Engineer: How does an antibody grip a largely helical surface where hydrophobic side chains lie among charged ones? It has to cover the former while giving the latter polar partners.

The target is the CinA protein: MISKKKITISVAESCTGGLLGAAITSVPGSSEYFFGGVVTYSNDSKENILKVQKSSMMMNGAVSKETAESMASGVRELFGTDIAISITGIAGPGGGTDVKPVGLVWMGVSTKDGNFAKKFNFKGNRDKIRSSAVDSALRLLIETINDLG

The starting antibody Fv is: VH: DVQLQESGPSLVKPSQTLSLTCSVTGDSVTDDWWSWIRKFPGNRLEYMGYVSHEGRIVYNPSLKSRISITRDTSKNQYYLDLNSVTTEDTATYYCANEYLGYWGQGTLVTVSA VL: DIVLTQSPATLSVTPGNSVSLSCRASQSVILFLHWYQQKSHESPRLLIKFLATRASGIPSRFSGSGSGTDFTLSINSVETEDFGMYFCQQAYSSNYTFGGGTKLEIK

Here is the predicted structure of the unmutated complex.
Amino acid sequence: MISKKKITISVAESCTGGLLGAAITSVPGSSEYFFGGVVTYSNDSKENILKVQKSSMMMNGAVSKETAESMASGVRELFGTDIAISITGIAGPGGGTDVKPVGLVWMGVSTKDGNFAKKFNFKGNRDKIRSSAVDSALRLLIETINDLG
Amino acid sequence: DVQLQESGPSLVKPSQTLSLTCSVTGDSVTDDWWSWIRKFPGNRLEYMGYVSHEGRIVYNPSLKSRISITRDTSKNQYYLDLNSVTTEDTATYYCANEYLGYWGQGTLVTVSA
Amino acid sequence: DIVLTQSPATLSVTPGNSVSLSCRASQSVILFLHWYQQKSHESPRLLIKFLATRASGIPSRFSGSGSGTDFTLSINSVETEDFGMYFCQQAYSSNYTFGGGTKLEIK
């Protein structure tokens, strides 16, 4: 088989707790393109592992465009991959506010072309929100791969 | 508790535009991806396209010259227009969020003189 | 276009036995392969998403596996409600495609 140039990926998870990495690694041979990921569940771990600025999280919160972008950039650099996806959000049942309700999830993307983030408002209980976040992250990943090609 | 329902004509003449509406309840068209999928006689399925939560639209390339997908966030609806239909466009048309397992009941559209 | 070839076209089975349905992709789709069931006069029903993840409410007797080009839907101990059409679908390329289907019928 003639192989094509491969795209490498890494992930940073918070509210999904490793479910995205588990979905990706369910495919035998995923180590050829999936370099790894981290679960940065606390603000301290986002800072210490992914180098997300503490002042930015204090200003914008852990669930924000800015934090999602920094998490994606941090994990892309940590694993040296072409693409990185990050997830930070409020899976519930608690932790929401009127401004940042339960179901709010930001996903960051980092590539050679820069960083961006997408905002999602998922419905349902904690399990549904977490699983919907994994589904949407996978769809965002494939859209990003296609946009680079 | 999410429900989708297709509406539109069941008979369309060749060369005309097929127009369908999907009404969504229990979720917002701005919060998820929403698709059109059709099933031809003989059990062949074809993915037609989708609109993303942010309004990005992706079409099946084989249909891109004839298809339009739009949405109306105030009515919580999204739409399919397929131009210049032929009898080969006779199919059951579904609106769906197939990843969450929500499908409309399907509407048979017959293209006939 | 990515072509998905399903085999066999028809599979006859006695309830209680196990079966495997095959889907082969013309190029790698990584994990972006989904399985649907469709019974007569019903809308399709998502069974397995992203290669191996069961959709909500799907019994554990359904499982998916695969290698990026070769995919299998397994049904352990087939029940009478399982008879119908099964389709694979890839969502890797922008032109999502379906396989031609496998009909699961009573032997």

Analyst: All structures and binding outcomes here are computed predictions, not measurements. Binder residues carry HC or LC for heavy or light chain, unlabelled residues are the target's, and numbering is sequential along each chain.

Engineer: Can HC S52R out-bind the starting design?

Analyst: Yes, it is predicted to, and it carries forward. HC Ser52, in CDR-H2, has no lasting contact, whereas arginine forms salt bridges with Glu143 and Asp147. Reaching that acidic pair probably outweighs losing the bridge from HC Glu54 to Lys118.

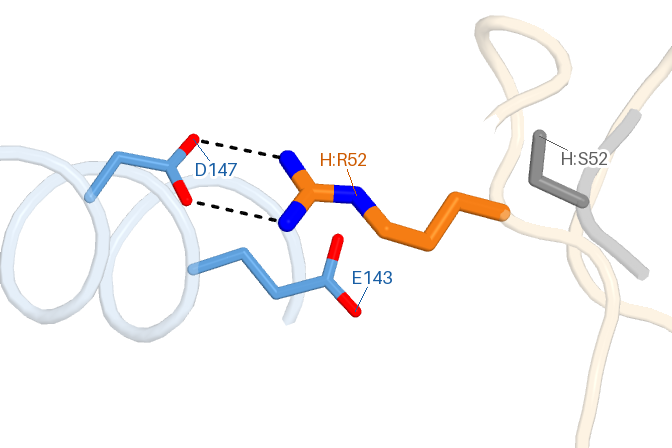
HC S52R, with the old side chain gray, the new one orange, and target Glu143 and Asp147 blue. These views use one predicted model apiece and draw its polar contacts as dashes; a bond that most other predictions lack is treated as absent in the text.

Engineer: Before I order LC F32V/Y92F, does it hurt binding?

Analyst: Yes, predicted binding suffers, so both substitutions are dropped. LC Phe32, in CDR-L1, covers Leu138 and Ile142, but valine reaches only Ile142. In CDR-L3, LC Phe92 loses Ile142 and the tyrosine's hydrogen bonds to the Met1 and Ile2 backbone. Either change could be responsible.

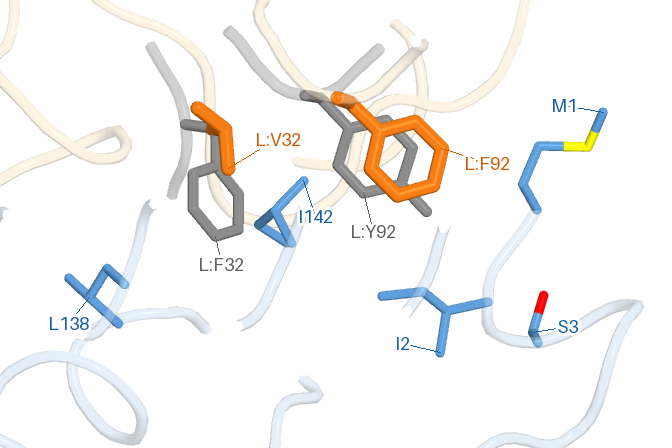
LC F32V/Y92F with target Met1, Ile2, Ser3, Leu138 and Ile142.

Engineer: Briefly: LC F32I and binding?

Analyst: It greatly impairs predicted binding and is discarded. The variant cannot be placed reliably, so its contacts are unknown. Possibly a branched aliphatic side chain cannot replace a flat ring across Leu138 and Ile142.

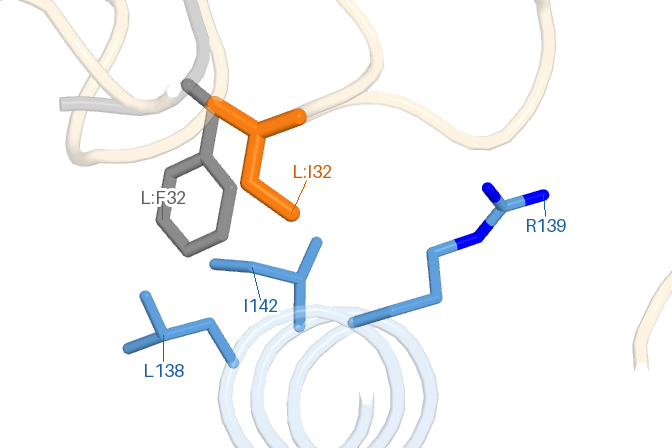
LC F32I with target Leu138, Arg139 and Ile142.

Engineer: I'm deciding whether to order LC F50W/Y92F. Does it bind better or worse than the best design so far?

Analyst: Better; modelled binding improves, and both stay. LC Trp50, in CDR-L2, still lies against Asp135 and Leu138, and its indole adds a hydrogen bond to Asp135. LC Phe92 gives up the bonds to Met1 and Ile2 but keeps its packing and its backbone bond to Asn146. The indole is a plausible source of the gain, though this round cannot separate the two.

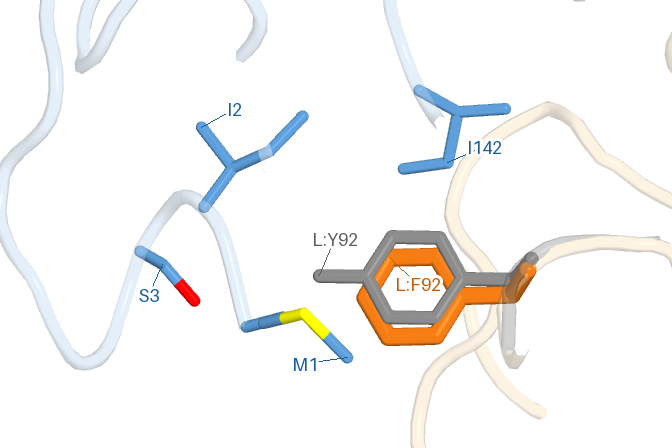
LC Y92F with target Met1, Ile2, Ser3 and Ile142.

Engineer: Can HC E54R/LC S94D out-bind that design?

Analyst: Yes, in the prediction it can, and both are kept. HC Glu54 now sits near the like charge of Glu143; arginine removes that pairing and rests on Phe116, while HC His53 gains hydrogen bonds to Glu143. LC Asp94 only grazes Glu143 and Asn146. Relief of repulsion may explain the result, but neither substitution is tried alone.

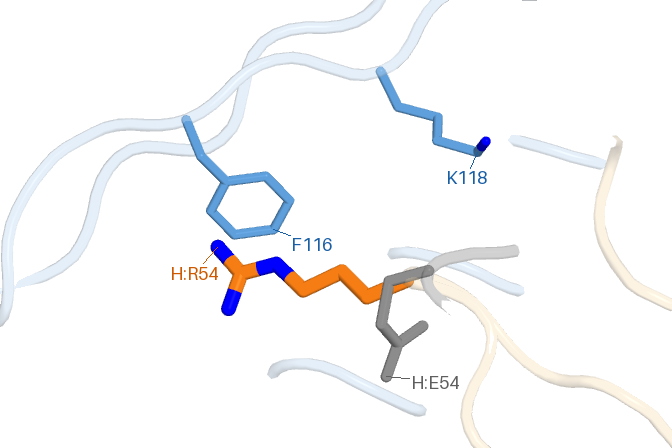
HC E54R with target Phe116 and Lys118.

Engineer: Before HC D27N/R52H goes on the order sheet, does it hurt binding?

Analyst: Yes, computed binding suffers, and the pair is left out. HC His52 hydrogen-bonds to Glu143 but, being shorter and mostly neutral, forms neither of arginine's salt bridges. HC Asn27 also loses the aspartate's contact with Lys123. Both losses may contribute.

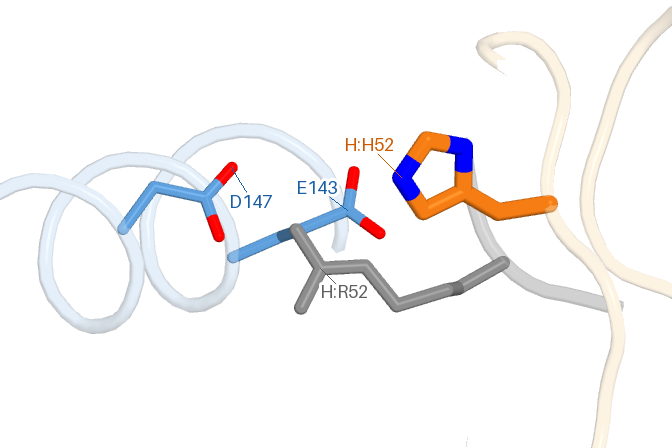
HC R52H with target Glu143 and Asp147.

Engineer: Briefly: HC R52W/LC Y96F?

Analyst: Essentially no predicted effect, so neither is adopted. HC Trp52 trades the salt bridges for packing against Lys118, Leu140 and Glu143. LC Tyr96 only brushes Glu143, whereas phenylalanine lies against Arg139. The added contacts may offset the lost charge pairing.

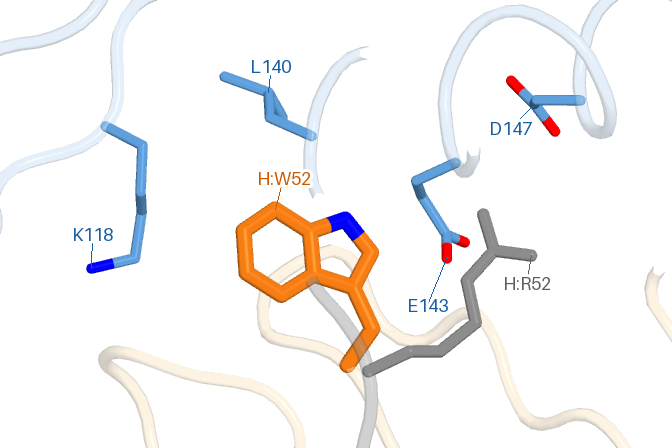
HC R52W with target Lys118, Leu140, Glu143 and Asp147.

Engineer: I'm considering HC W33R. Better or worse than the best design so far?

Analyst: Worse; expected binding drops, so tryptophan stays. In CDR-H1, HC Trp33 spans Phe120, Ser136, Arg139 and Glu143, hydrogen-bonding to the last. Arginine retains only Arg139, a like charge, so it probably pays for both lost packing and repulsion.

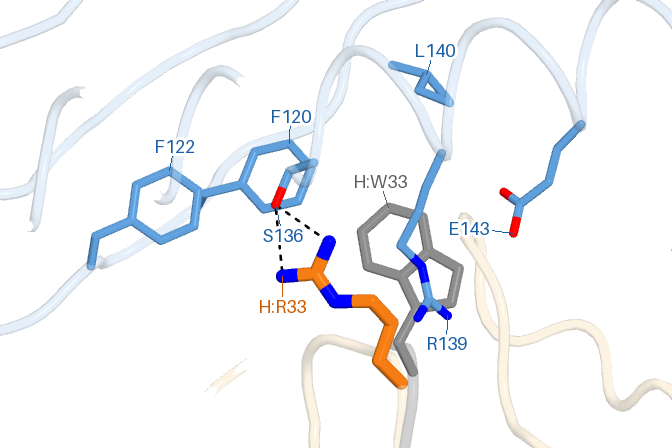
HC W33R with target Phe120, Ser136, Arg139 and Glu143.

Engineer: Can HC N97Y/LC I30F out-bind the best design so far?

Analyst: No, it is a predicted tie, and neither is kept. HC position 97, in CDR-H3, makes no stable contact either way. LC Phe30 keeps Ile2 and exchanges Val27 for Tyr33, perhaps an even trade of hydrophobic contacts.

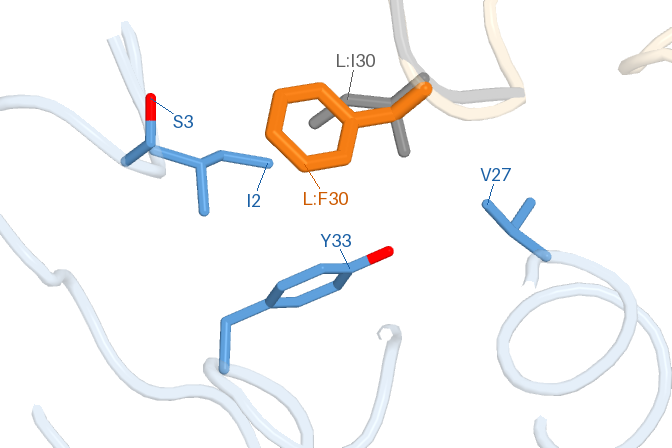
LC I30F with target Ile2, Ser3, Val27 and Tyr33.

Engineer: Before I order HC H53Y, does it hurt binding?

Analyst: No, it is modelled as essentially neutral, and histidine stays. Tyrosine keeps Phe116, Leu140 and Glu143 and adds Lys118, but loses the hydrogen bonds to Glu143. The larger ring seems to compensate for them.

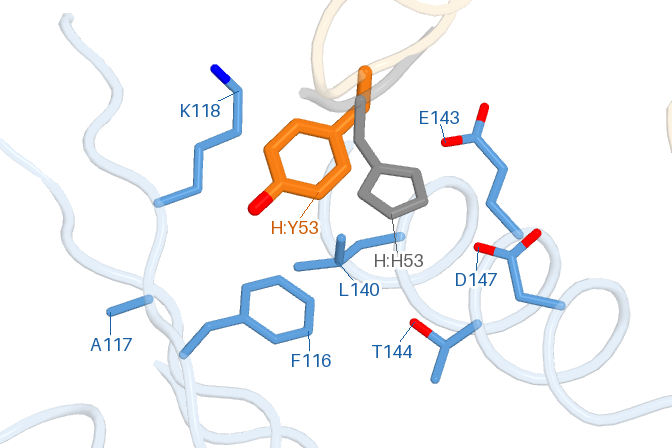
HC H53Y with target Phe116, Lys118, Leu140 and Glu143.

Engineer: Briefly: LC F32L and binding?

Analyst: It severely impairs predicted binding and is rejected. No dependable structure shows what replaces the contacts with Leu138 and Ile142. Taken with isoleucine, this suggests that hydrophobicity alone is insufficient here.

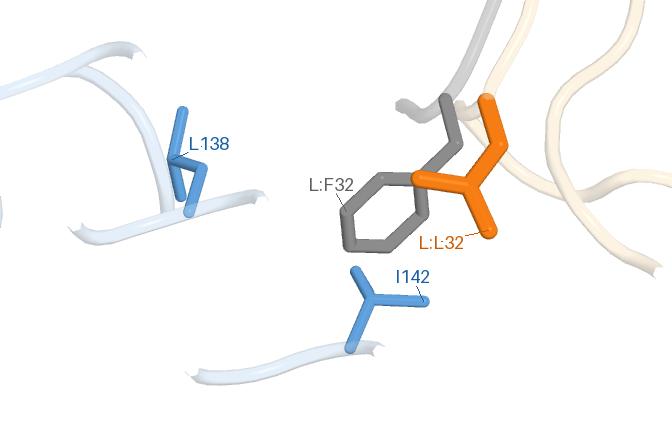
LC F32L with target Leu138 and Ile142.

Engineer: I'm deciding on LC F32Y. Does it bind better or worse?

Analyst: Better; predicted binding improves, and it carries forward. Tyrosine preserves the ring's packing on Leu138 and Ile142 and adds a hydrogen bond to the Leu138 backbone. The site appears to reward an aromatic shape with a polar tip.

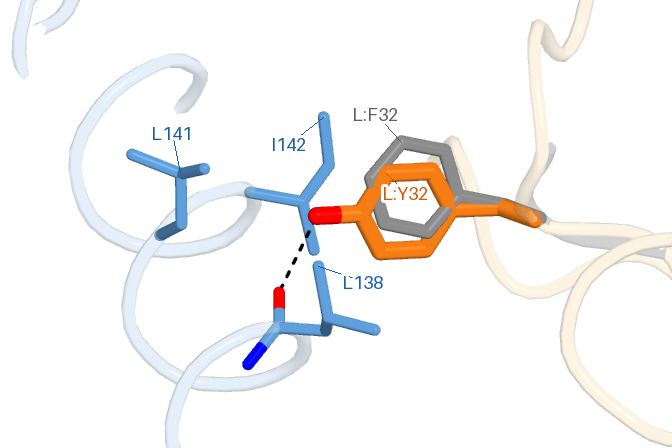
LC F32Y with target Leu138, Leu141 and Ile142.

Engineer: Can LC S28V out-bind that design?

Analyst: No, it ties in the prediction, so serine remains. This CDR-L1 serine skims Met1, and valine merely skims Ser3. The position is probably too peripheral to matter much.

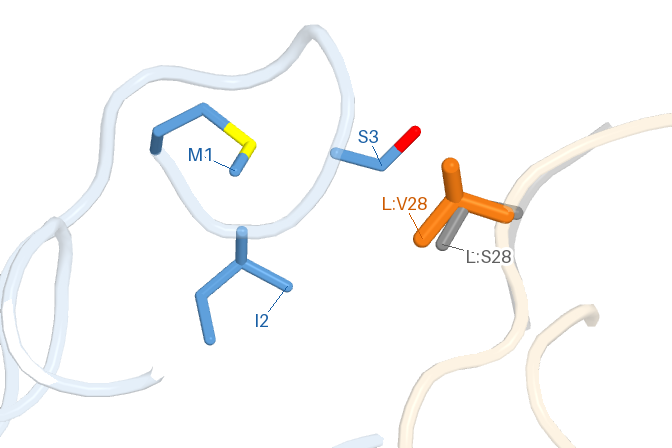
LC S28V with target Met1, Ile2 and Ser3.

Engineer: Before I add LC S93Y to the order, does it hurt binding?

Analyst: Yes, computed binding suffers, and it is dropped. LC Ser93 lightly touches Asn146, while tyrosine finds no consistent partner. Its CDR-L3 neighbours actually gain interactions, so the contacts do not explain the loss.

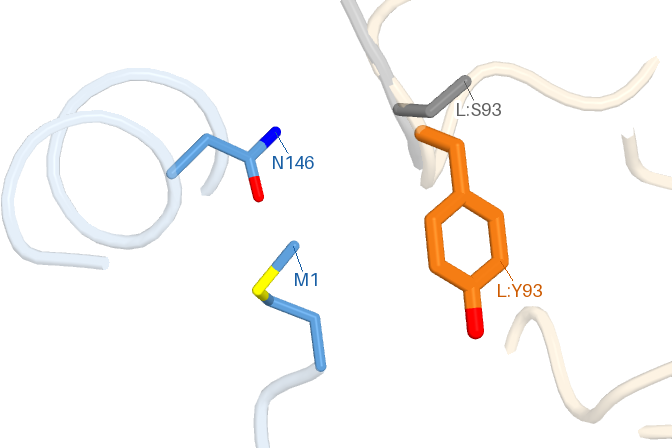
LC S93Y with target Met1 and Asn146.

Engineer: Briefly: HC Y99F?

Analyst: No appreciable effect is predicted, and tyrosine stays. In CDR-H3, HC Tyr99 lies against Asp135 and Arg139; phenylalanine keeps only Arg139. The hydroxyl appears dispensable.

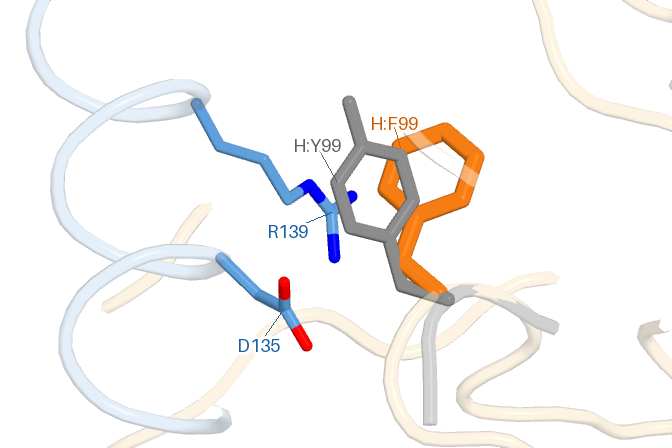
HC Y99F with target Asp135 and Arg139.

Engineer: Which design comes out best overall?

Analyst: The one combining HC S52R/E54R with LC F32Y/F50W/Y92F/S94D. It is predicted to bind far better than the start, and its interface is modelled with confidence.

Its sequence is: VH: DVQLQESGPSLVKPSQTLSLTCSVTGDSVTDDWWSWIRKFPGNRLEYMGYVRHRGRIVYNPSLKSRISITRDTSKNQYYLDLNSVTTEDTATYYCANEYLGYWGQGTLVTVSA VL: DIVLTQSPATLSVTPGNSVSLSCRASQSVILYLHWYQQKSHESPRLLIKWLATRASGIPSRFSGSGSGTDFTLSINSVETEDFGMYFCQQAFSDNYTFGGGTKLEIK

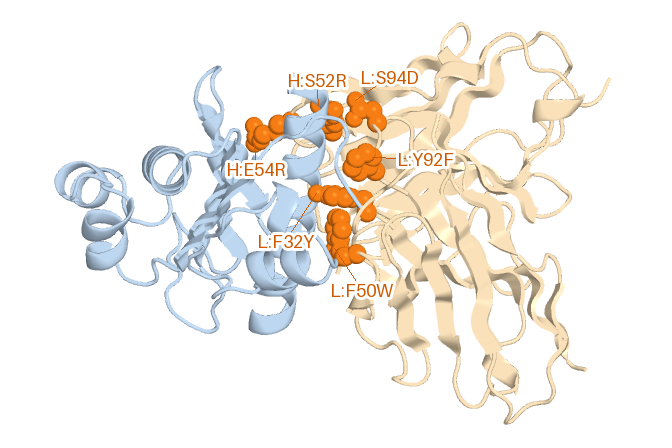
The final complex, with the target pale blue, the binder pale orange, and side chains that differ from the start as orange spheres.

Engineer: What does this target want from a binder?

Analyst: The predictions favor aromatic rings that both pack and hydrogen-bond along the helix running from Asp135 to Asp147. LC Tyr32 covers Leu138 and Ile142, LC Trp50 engages Asp135 alongside the salt bridge from LC Lys49, and HC Trp33 spans Phe120, Arg139 and Glu143. Phenylalanine appears sufficient at HC position 99 and is accommodated at LC position 92.

They also favor positive charge in CDR-H2 facing Glu143 and Asp147, most clearly HC Arg52, although broad aromatic packing may substitute there. HC Arg54 is supported only as part of a pair, as is LC Trp50. They disfavor aliphatic replacements at LC position 32, arginine at HC position 33 beside Arg139, and tyrosine at LC position 93.